Substitutions in a minibinder against a Caldanaerobacter subterraneus NTPase

Target, NTPase sequence: MGKVNMITGDINNGKTTKLIEIFEDKNTNEIDGIVSVKVFDERTGEFIGYNLQKLSDNSKVTLCILKEKYHDNFDNFFEFGRFIFSEKAFEFAESVIKELIKEKEVISIIIDEIGELEAQGKGFANAFEMAISSNKEVYIGINPKNIVKIVNKFRITNYTIIPIVKAGK

Starting binder, 69 residues: SKEEMLALLDEMEDEADRQQFAIDAVIEMVLHSTDEEYIKGLEDLLEKMFDKKDALMAEIDALKEKIAQ

This is the structural model for those sequences.
């Protein structure tokens, strides 16, 4: 089992930014993964939901849309919290992780984010299980409230908790 | 003043960092224990620590919003 680096923070606490920085700091042939990126309405500036994006080539799919802004966008979907989630996004995530596991140059895999949905065996759970079983290093974004249940569910024995620390201005 | 609000924000964010380090330490204690009664006590403590940090983060967010006006 490869090491799981847990970038911890609350919602909007810079987890995705930190994961992108880690991707940019390493040799891009050696690291790749998926991140959840906020989507805003271009005209109103209002938050709409998230896209799931592959870091190396910026390919992306719609991950989820706020319930009140959803207009029958997805063929297969489910509700969780404030959002309607696309099943296609999780299929995209699994496809990406399967590809990265086979690439010899890839040493590290990024998955943003692992949380309540994955604690229930949904969302990125299958992609995450494949990644940690591959002996590659894994970086995840995770809310501290979910760490104990995620470590226990996936039987993670080799991990490091890395909190987001505010740099001085 | 805006200068006073920025100074307060900086101190609040430092406190948030300290609370997060404490939370992480207790999480590690849970993960390295097999004693169910001890784990339950630690999880009760974590719940309180999460509530305290949530309140601080809400105050930080409100202050950031006020500064942005």
């Amino acid at each position: 089992m490869g090491k799981v680096n847990m970038i911890t923070g609350d919602i909007n606490n810079g987890k995705t930014t930190k994961l992108i920085e880690i991707f940019e700091d390493k040799n891009t042939n050696e690291i790749d993964g998926i991140v959840s990126v906020k989507v805003f309405d271009e005209r109103t500036g209002e938050f709409i939901g998230y896209n799931l994006q592959k870091l190396s080539d910026n390919s992306k799919v719609t991950l989820c849309i706020l319930k009140e802004k959803y207009h029958d966008n997805f063929d297969n979907f489910f509700e969780f919290g404030r959002f309607i989630f696309s099943e296609k996004a999780f299929e995209f995530a699994e496809s990406v992780i399967k590809e990265l596991i086979k690439e010899k140059e890839v040493i590290s895999i990024i998955i943003d984010e692992i949380g309540e949905l994955e604690a229930q065996g949904k969302g990125f759970a299958n992609a995450f299980e494949m990644a940690i079983s591959s002996n590659k290093e894994v970086y995840i974004g995770i809310n501290p409230k979910n760490i104990v249940k995620i470590v226990n569910k996936f039987r993670i024995t080799n991990y490091t908790i890395i909190p987001i620390v505010k740099a001085g201005k | 003043s805006k200068e006073e609000m920025l100074a307060l924000l900086d101190e609040m964010e430092d406190e948030a960092d300290r609370q997060q380090f404490a939370i992480d330490a207790v999480i590690e204690m849970v993960l390295h224990s097999t004693d169910e009664e001890y784990i339950k006590g630690l999880e009760d403590l974590l719940e309180k620590m999460f509530d305290k940090k949530d309140a601080l983060m809400a105050e930080i967010d409100a202050l950031k919003e006020k500064i942005a006006q």

The target site combined a largely nonpolar patch (helical P144, I147, V148 and V151; strand residues Y159, I161 and P163; loop residue V165) with charges at D10, K145 and K166. The binder's first helix lay along the patch and reached target K166, while its second met target P144, K145 and D10. All structures and binding outcomes here were predicted, not measured.

Round 1. With I23→L/E43→R/K53→R in place, the binder was predicted to fall far short of the starting design. Position 23 lost its faint contact with target P144, R43 only brushed target V148 and N152, and R53 preserved the salt bridge to target D10. These small shifts did not explain so large a loss.

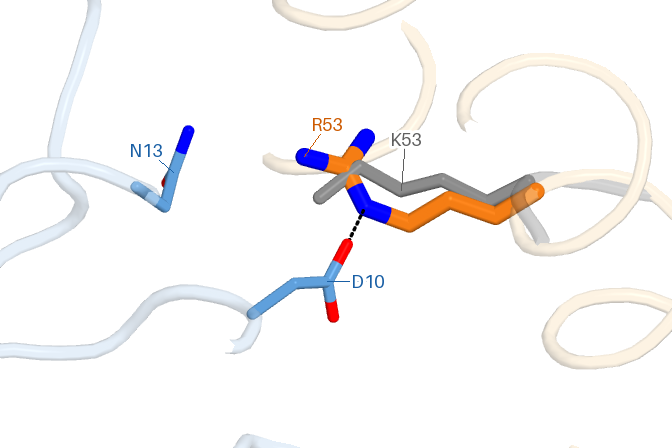
Binder K53→R near target D10 and N13, with the old side chain gray, the new one orange and target residues blue. Only one of the repeated predictions is pictured each time, with dashes for its possible hydrogen bonds; the text goes by what most predictions agree on, which may be fewer bonds.

Round 2. The change was L6→E/Q20→L/T34→S/K53→R, and the modelled hold on the target was neither tighter nor looser. L20 settled against target P144 and P163, which glutamine had only grazed, and R53 again paired with target D10. Positions 6 and 34 made no lasting contact. The starting design was kept.

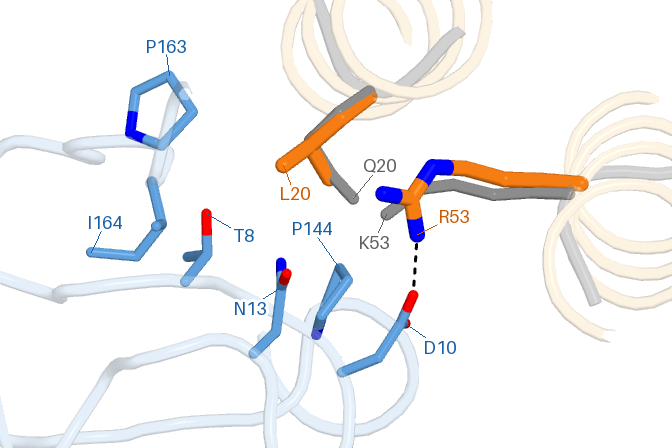
Binder Q20→L/K53→R with target D10, P144 and P163.

Round 3. For Q20→L/K53→W/M57→N, the computed result was a gain in binding over the starting design. L20 again lay on the two target prolines. W53 traded a salt bridge for packing against target G9, D10 and P144, and N57 moved into fuller contact with target D10. Since L20 had also appeared in the neutral round 2, the second-helix substitutions probably contributed. All three were carried forward.

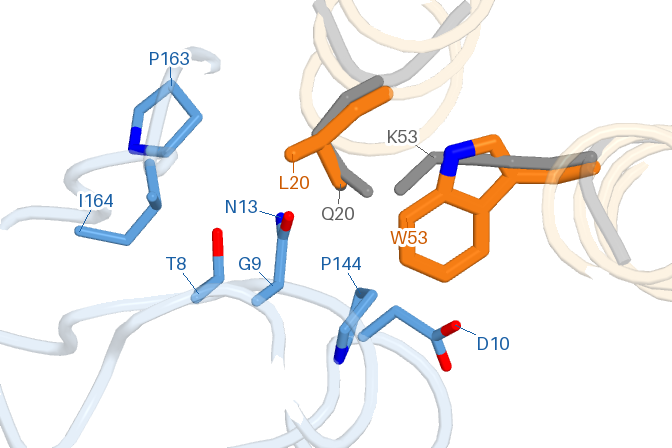
Binder Q20→L/K53→W with target G9, D10, P144 and P163.

Round 4. With F21→L/Y38→R, predicted binding improved on the best design so far. Leucine covered target P163 and V165 as phenylalanine had, suggesting that no aromatic ring was needed there. Position 38 remained off the interface, while binder E13 gained a salt bridge to target K166. Both substitutions were kept, their separate shares unknown.

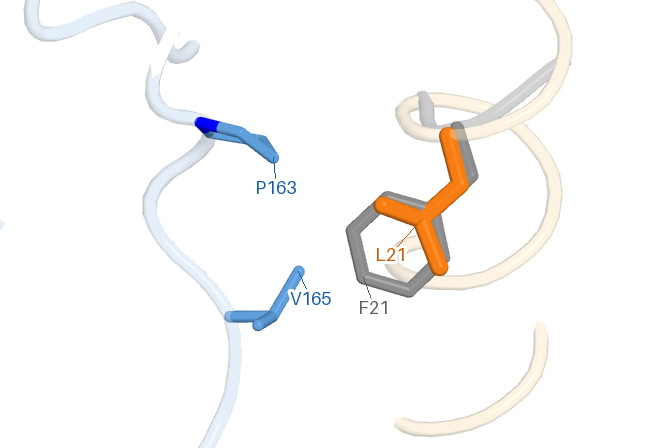
Binder F21→L beside target P163 and V165.

Round 5. Carrying L21→G/V30→L/E43→R, the binder underperformed the best design so far in prediction. Glycine gave up the packing on target P163 and V165, L30 still met target V148, and R43 had no stable contact. Glycine both removes nonpolar surface and destabilizes helices, making it a plausible cause.

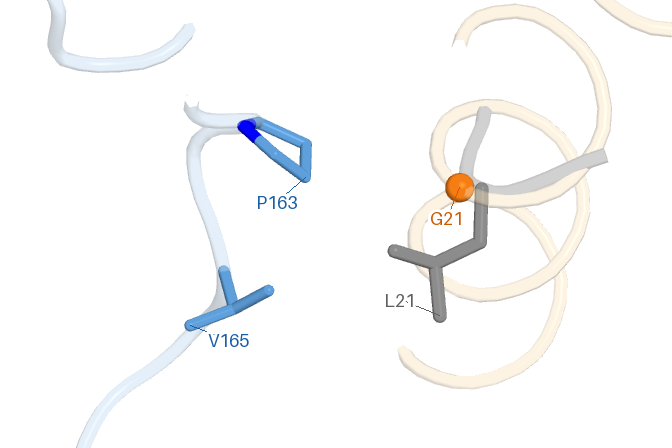
Binder L21→G beside target P163 and V165.

Round 6. After I23→V/F50→Y/D54→Q, the computed hold was looser. V23 gained packing on target P144, but Y50 left that proline and hydrogen-bonded to target N143. Q54 lost the salt bridge to target K145, and binder E13 lost its own to target K166. The new contacts apparently did not compensate.

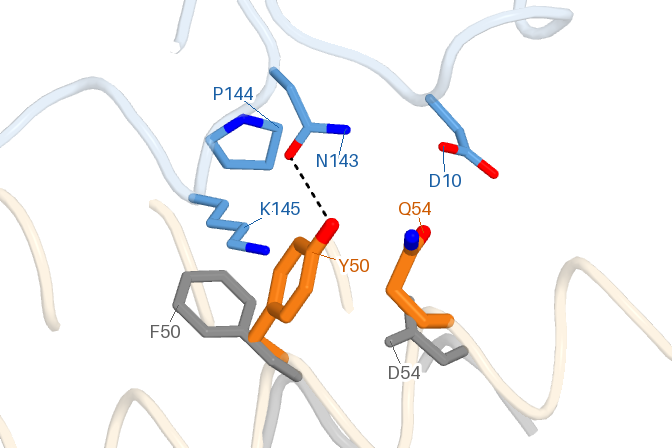
Binder F50→Y/D54→Q with target D10, N143, P144 and K145.

Round 7. Restoring two starting residues with L20→Q/N57→M gave a predicted loss relative to the best design so far. Q20 hydrogen-bonded to target T8 but no longer packed on target P144. M57 could not replace asparagine's hydrogen bond to target D10, and binder W53 slipped off target G9. At least one of L20 and N57 therefore seemed to matter alongside the tryptophan.

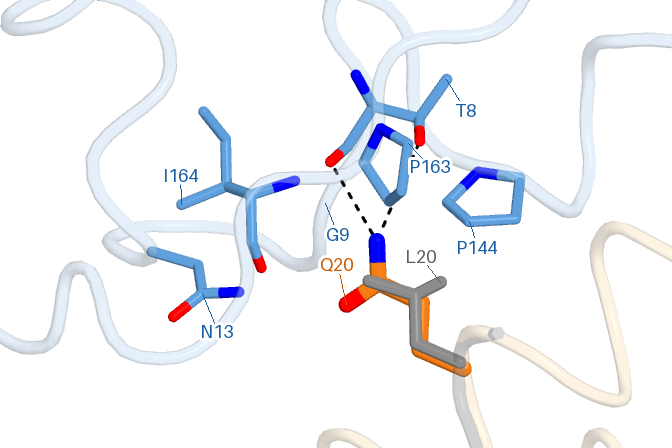
Binder L20→Q with target T8, P144 and P163.

Round 8. With binder D10→N/E43→R/D54→P, predicted binding deteriorated sharply, and no reliable bound arrangement emerged. Binder D10 and E43 had been peripheral, whereas D54 had paired with target K145. Proline removes that charge and disrupts a helix backbone, so it was the likeliest cause, though it was not isolated.

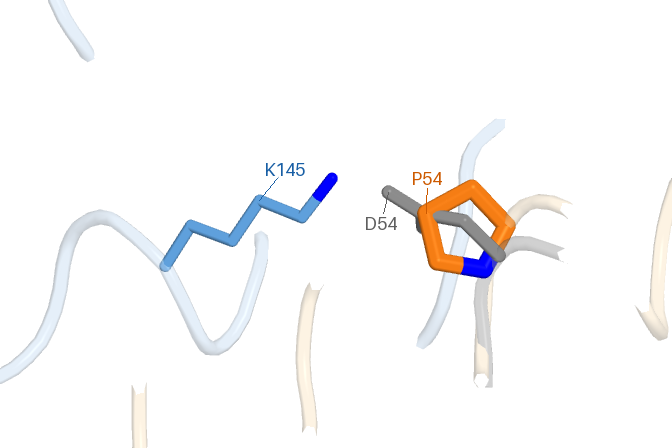
Binder D54→P near target K145, with the variant overlaid on the earlier design's pose.

Round 9. The D24→V/A25→R/K40→E/E43→M variant was predicted to outperform the best design so far. V24 replaced a carboxylate against target I161, and M43 packed on target V148, which glutamate had scarcely reached. Positions 25 and 40 stayed off the target, and binder E28 lost its hydrogen bond to target Y159. Replacing two charges beside nonpolar residues plausibly lowered the cost of shedding water. All four substitutions were carried forward.

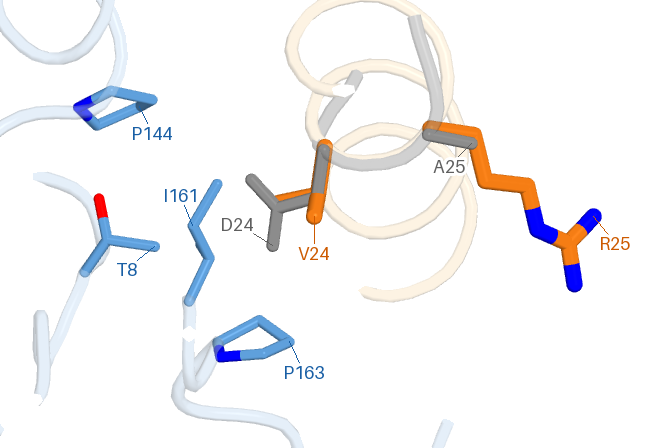
Binder D24→V/A25→R with target T8, P144, I161 and P163.

Round 10. The change was E28→L/F50→E/D54→E, and the expected hold was looser. L28 gained packing on target I161. E50 hydrogen-bonded to the backbone of target K145 but abandoned target P144. E54 retained the negative charge yet lost the salt bridge, hinting that geometry mattered as well. Binder N57 also lost its hydrogen bond to target D10.

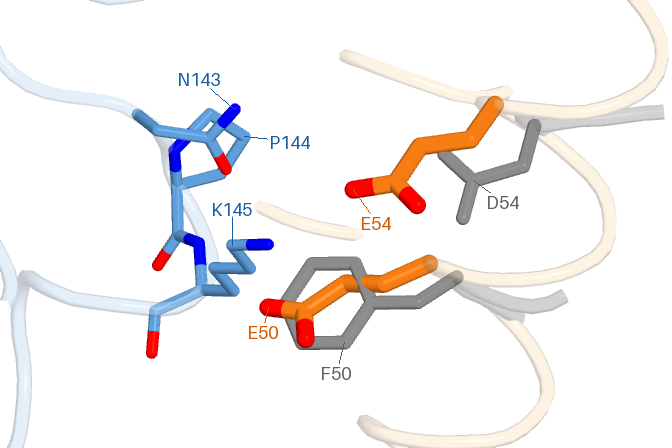
Binder F50→E/D54→E with target N143, P144 and K145.

Round 11. For V24→N/L31→M, the computed result was a loss in binding. N24 still touched target I161, and M31 met the same target V148, V151 and Y159 as leucine. The contacts offered little explanation, though a polar amide or a more flexible chain may have suited these nonpolar surfaces less well.

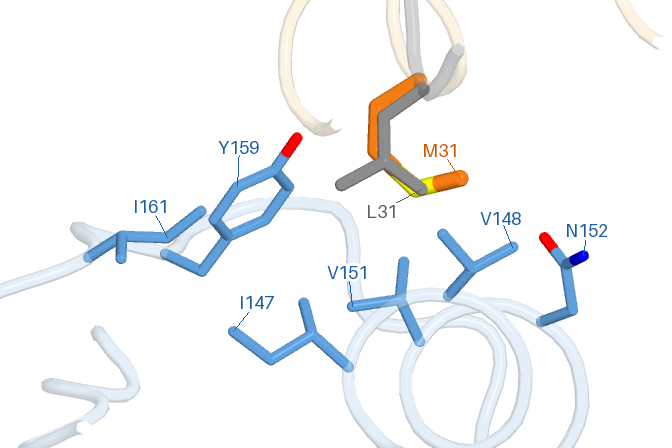
Binder L31→M with target V148, V151 and Y159.

Round 12. With V24→L/W53→S, predicted binding persisted about unchanged. L24 reached beyond target I161 to target T8 and P163, while S53 surrendered tryptophan's packing and only skimmed target D10. A gain may have offset a loss, or neither mattered much; either way, tryptophan was dispensable in this combination. The round 9 design was retained.

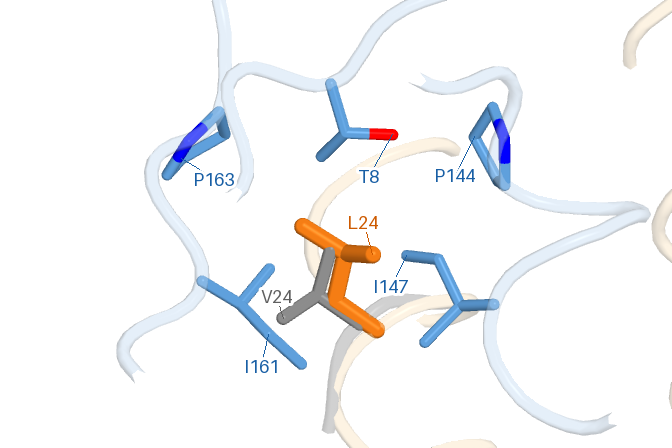
Binder V24→L with target T8, I161 and P163.

Round 13. With E13→R/F50→V/N57→E in place, the binder roughly matched the best design so far in prediction. R13 touched target K166 without a salt bridge, V50 withdrew from target P144, and E57 put like charge near target D10. Binder D54 also lost its salt bridge. Binder V24 gained packing on target P163 and binder D61 a hydrogen bond to target N12, but the contacts did not readily explain the tolerance. Nothing was carried forward.

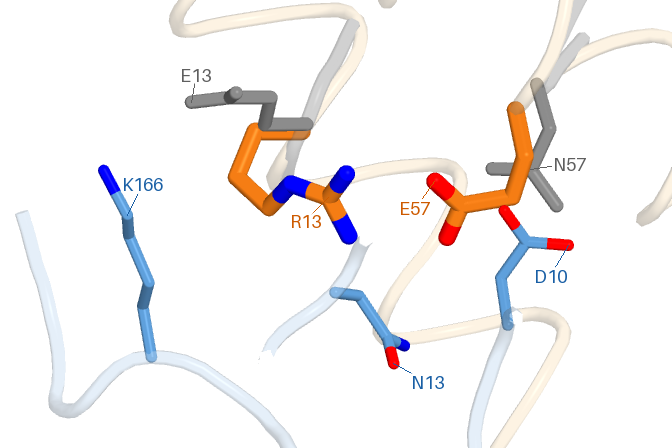
Binder E13→R/N57→E with target D10, N13 and K166.

Round 14. After V24→A/L31→M/D54→P, the modelled hold was much looser. A24 hardly reached target I161, M31 shifted from target V148 to I147, and P54 lost the pairing with target K145. As in round 8, a large loss accompanied proline in the second helix, although thinner nonpolar packing could also have contributed.

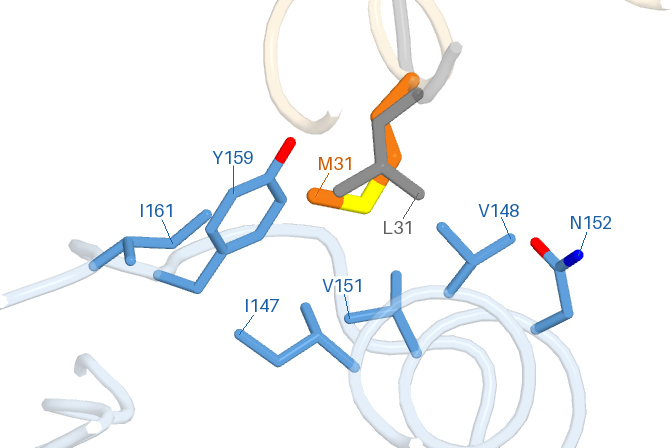
Binder L31→M with target I147, V148, V151 and Y159.

Round 15. For D17→V/E28→Y/F50→R, the predicted result was a large loss. V17 stayed on target V165 but lost aspartate's hydrogen bond to the backbone of target K166. R50 left target P144 and placed a positive charge by target K145. Binder L21, D54 and N57 each lost an interaction too. Together these presumably outweighed Y28's new packing on target Y159 and I161 and its backbone hydrogen bond to the latter.

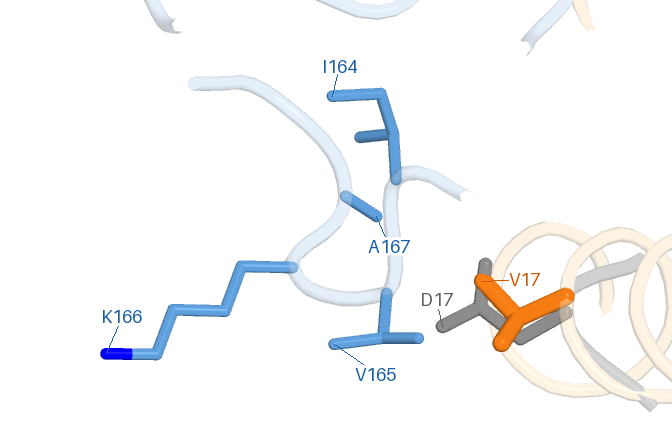
Binder D17→V beside target V165 and K166.

Round 16. With L20→K/L31→A, computed binding deteriorated greatly, leaving no dependable model of the complex. L20 had covered target P144 and P163, and L31 had covered target V148, V151 and Y159. Charging one and truncating the other probably removed two nonpolar anchors at once.

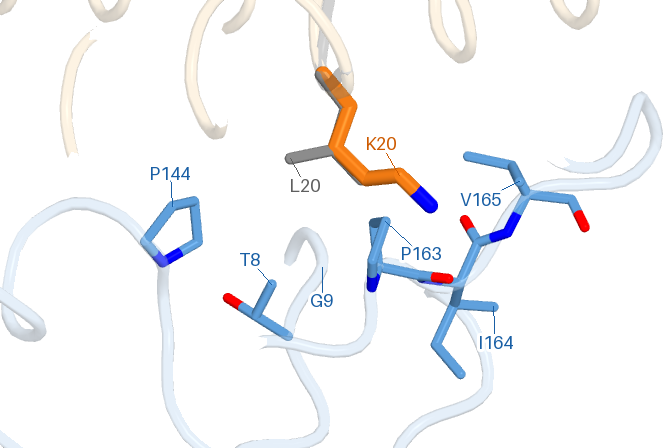
Binder L20→K near target P144 and P163, with the variant overlaid on the earlier design's pose.

Round 17. The L20→F/E28→S/F50→V variant was predicted to underperform the best design so far. F20 kept both target prolines and added target T8 and G9, but S28 lost a faint contact and V50 only grazed target K145. Binder V24 came off target I161, and binder E13 and D54 lost their salt bridges. Since V50 had been tolerated in round 13, the bulky ring may have displaced neighboring contacts.

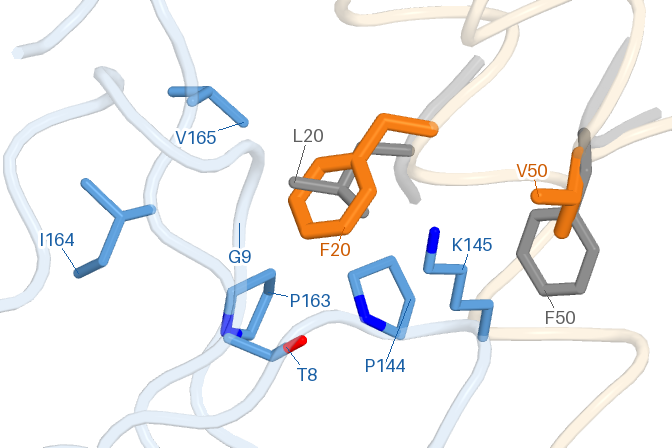
Binder L20→F/F50→V with target T8, G9, P144, K145 and P163.

The best design overall came from round 9. It carried Q20→L/F21→L/D24→V/A25→R/Y38→R/K40→E/E43→M/K53→W/M57→N, had a confidently modelled interface, and was predicted to bind far better than the start.

Final binder: SKEEMLALLDEMEDEADRQLLAIVRVIEMVLHSTDEERIEGLMDLLEKMFDKWDALNAEIDALKEKIAQ

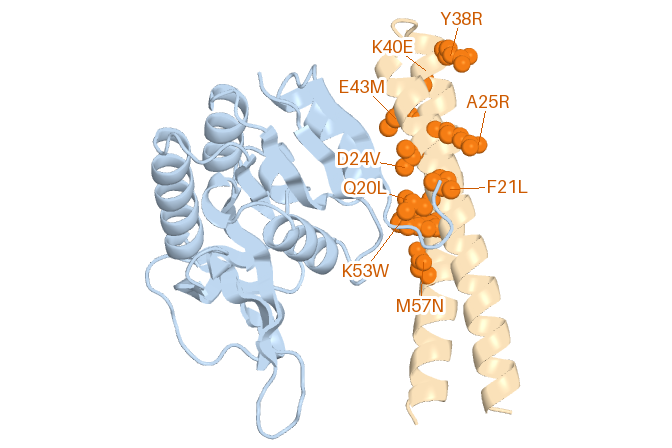
The final complex, with the target pale blue, the binder pale orange and side chains differing from the start as orange spheres.

The predictions favored a continuous nonpolar face on the binder's first helix: L20 on target P144 and P163, L21 on target P163 and V165, valine or perhaps leucine at 24 on target I161, I27 on target P144 and I147, V30 on target V148, and L31 on target V148, V151 and Y159. The second helix extended that face with M43 on target V148 and F50 and W53 on target P144, though each aromatic could be replaced in one combination.

At the rim, the favored design paired binder D17 with the backbone of target K166, E13 with its side chain, D54 with target K145, and N57 with target D10. The last three pairings appeared negotiable. The predictions argued against glycine or proline in the contacting helices and against polar, charged or very small residues at 20, 21, 24 and 31, and extra hydrogen bonds did not reliably make up for lost packing. Because substitutions always came in groups, these preferences remained inferences.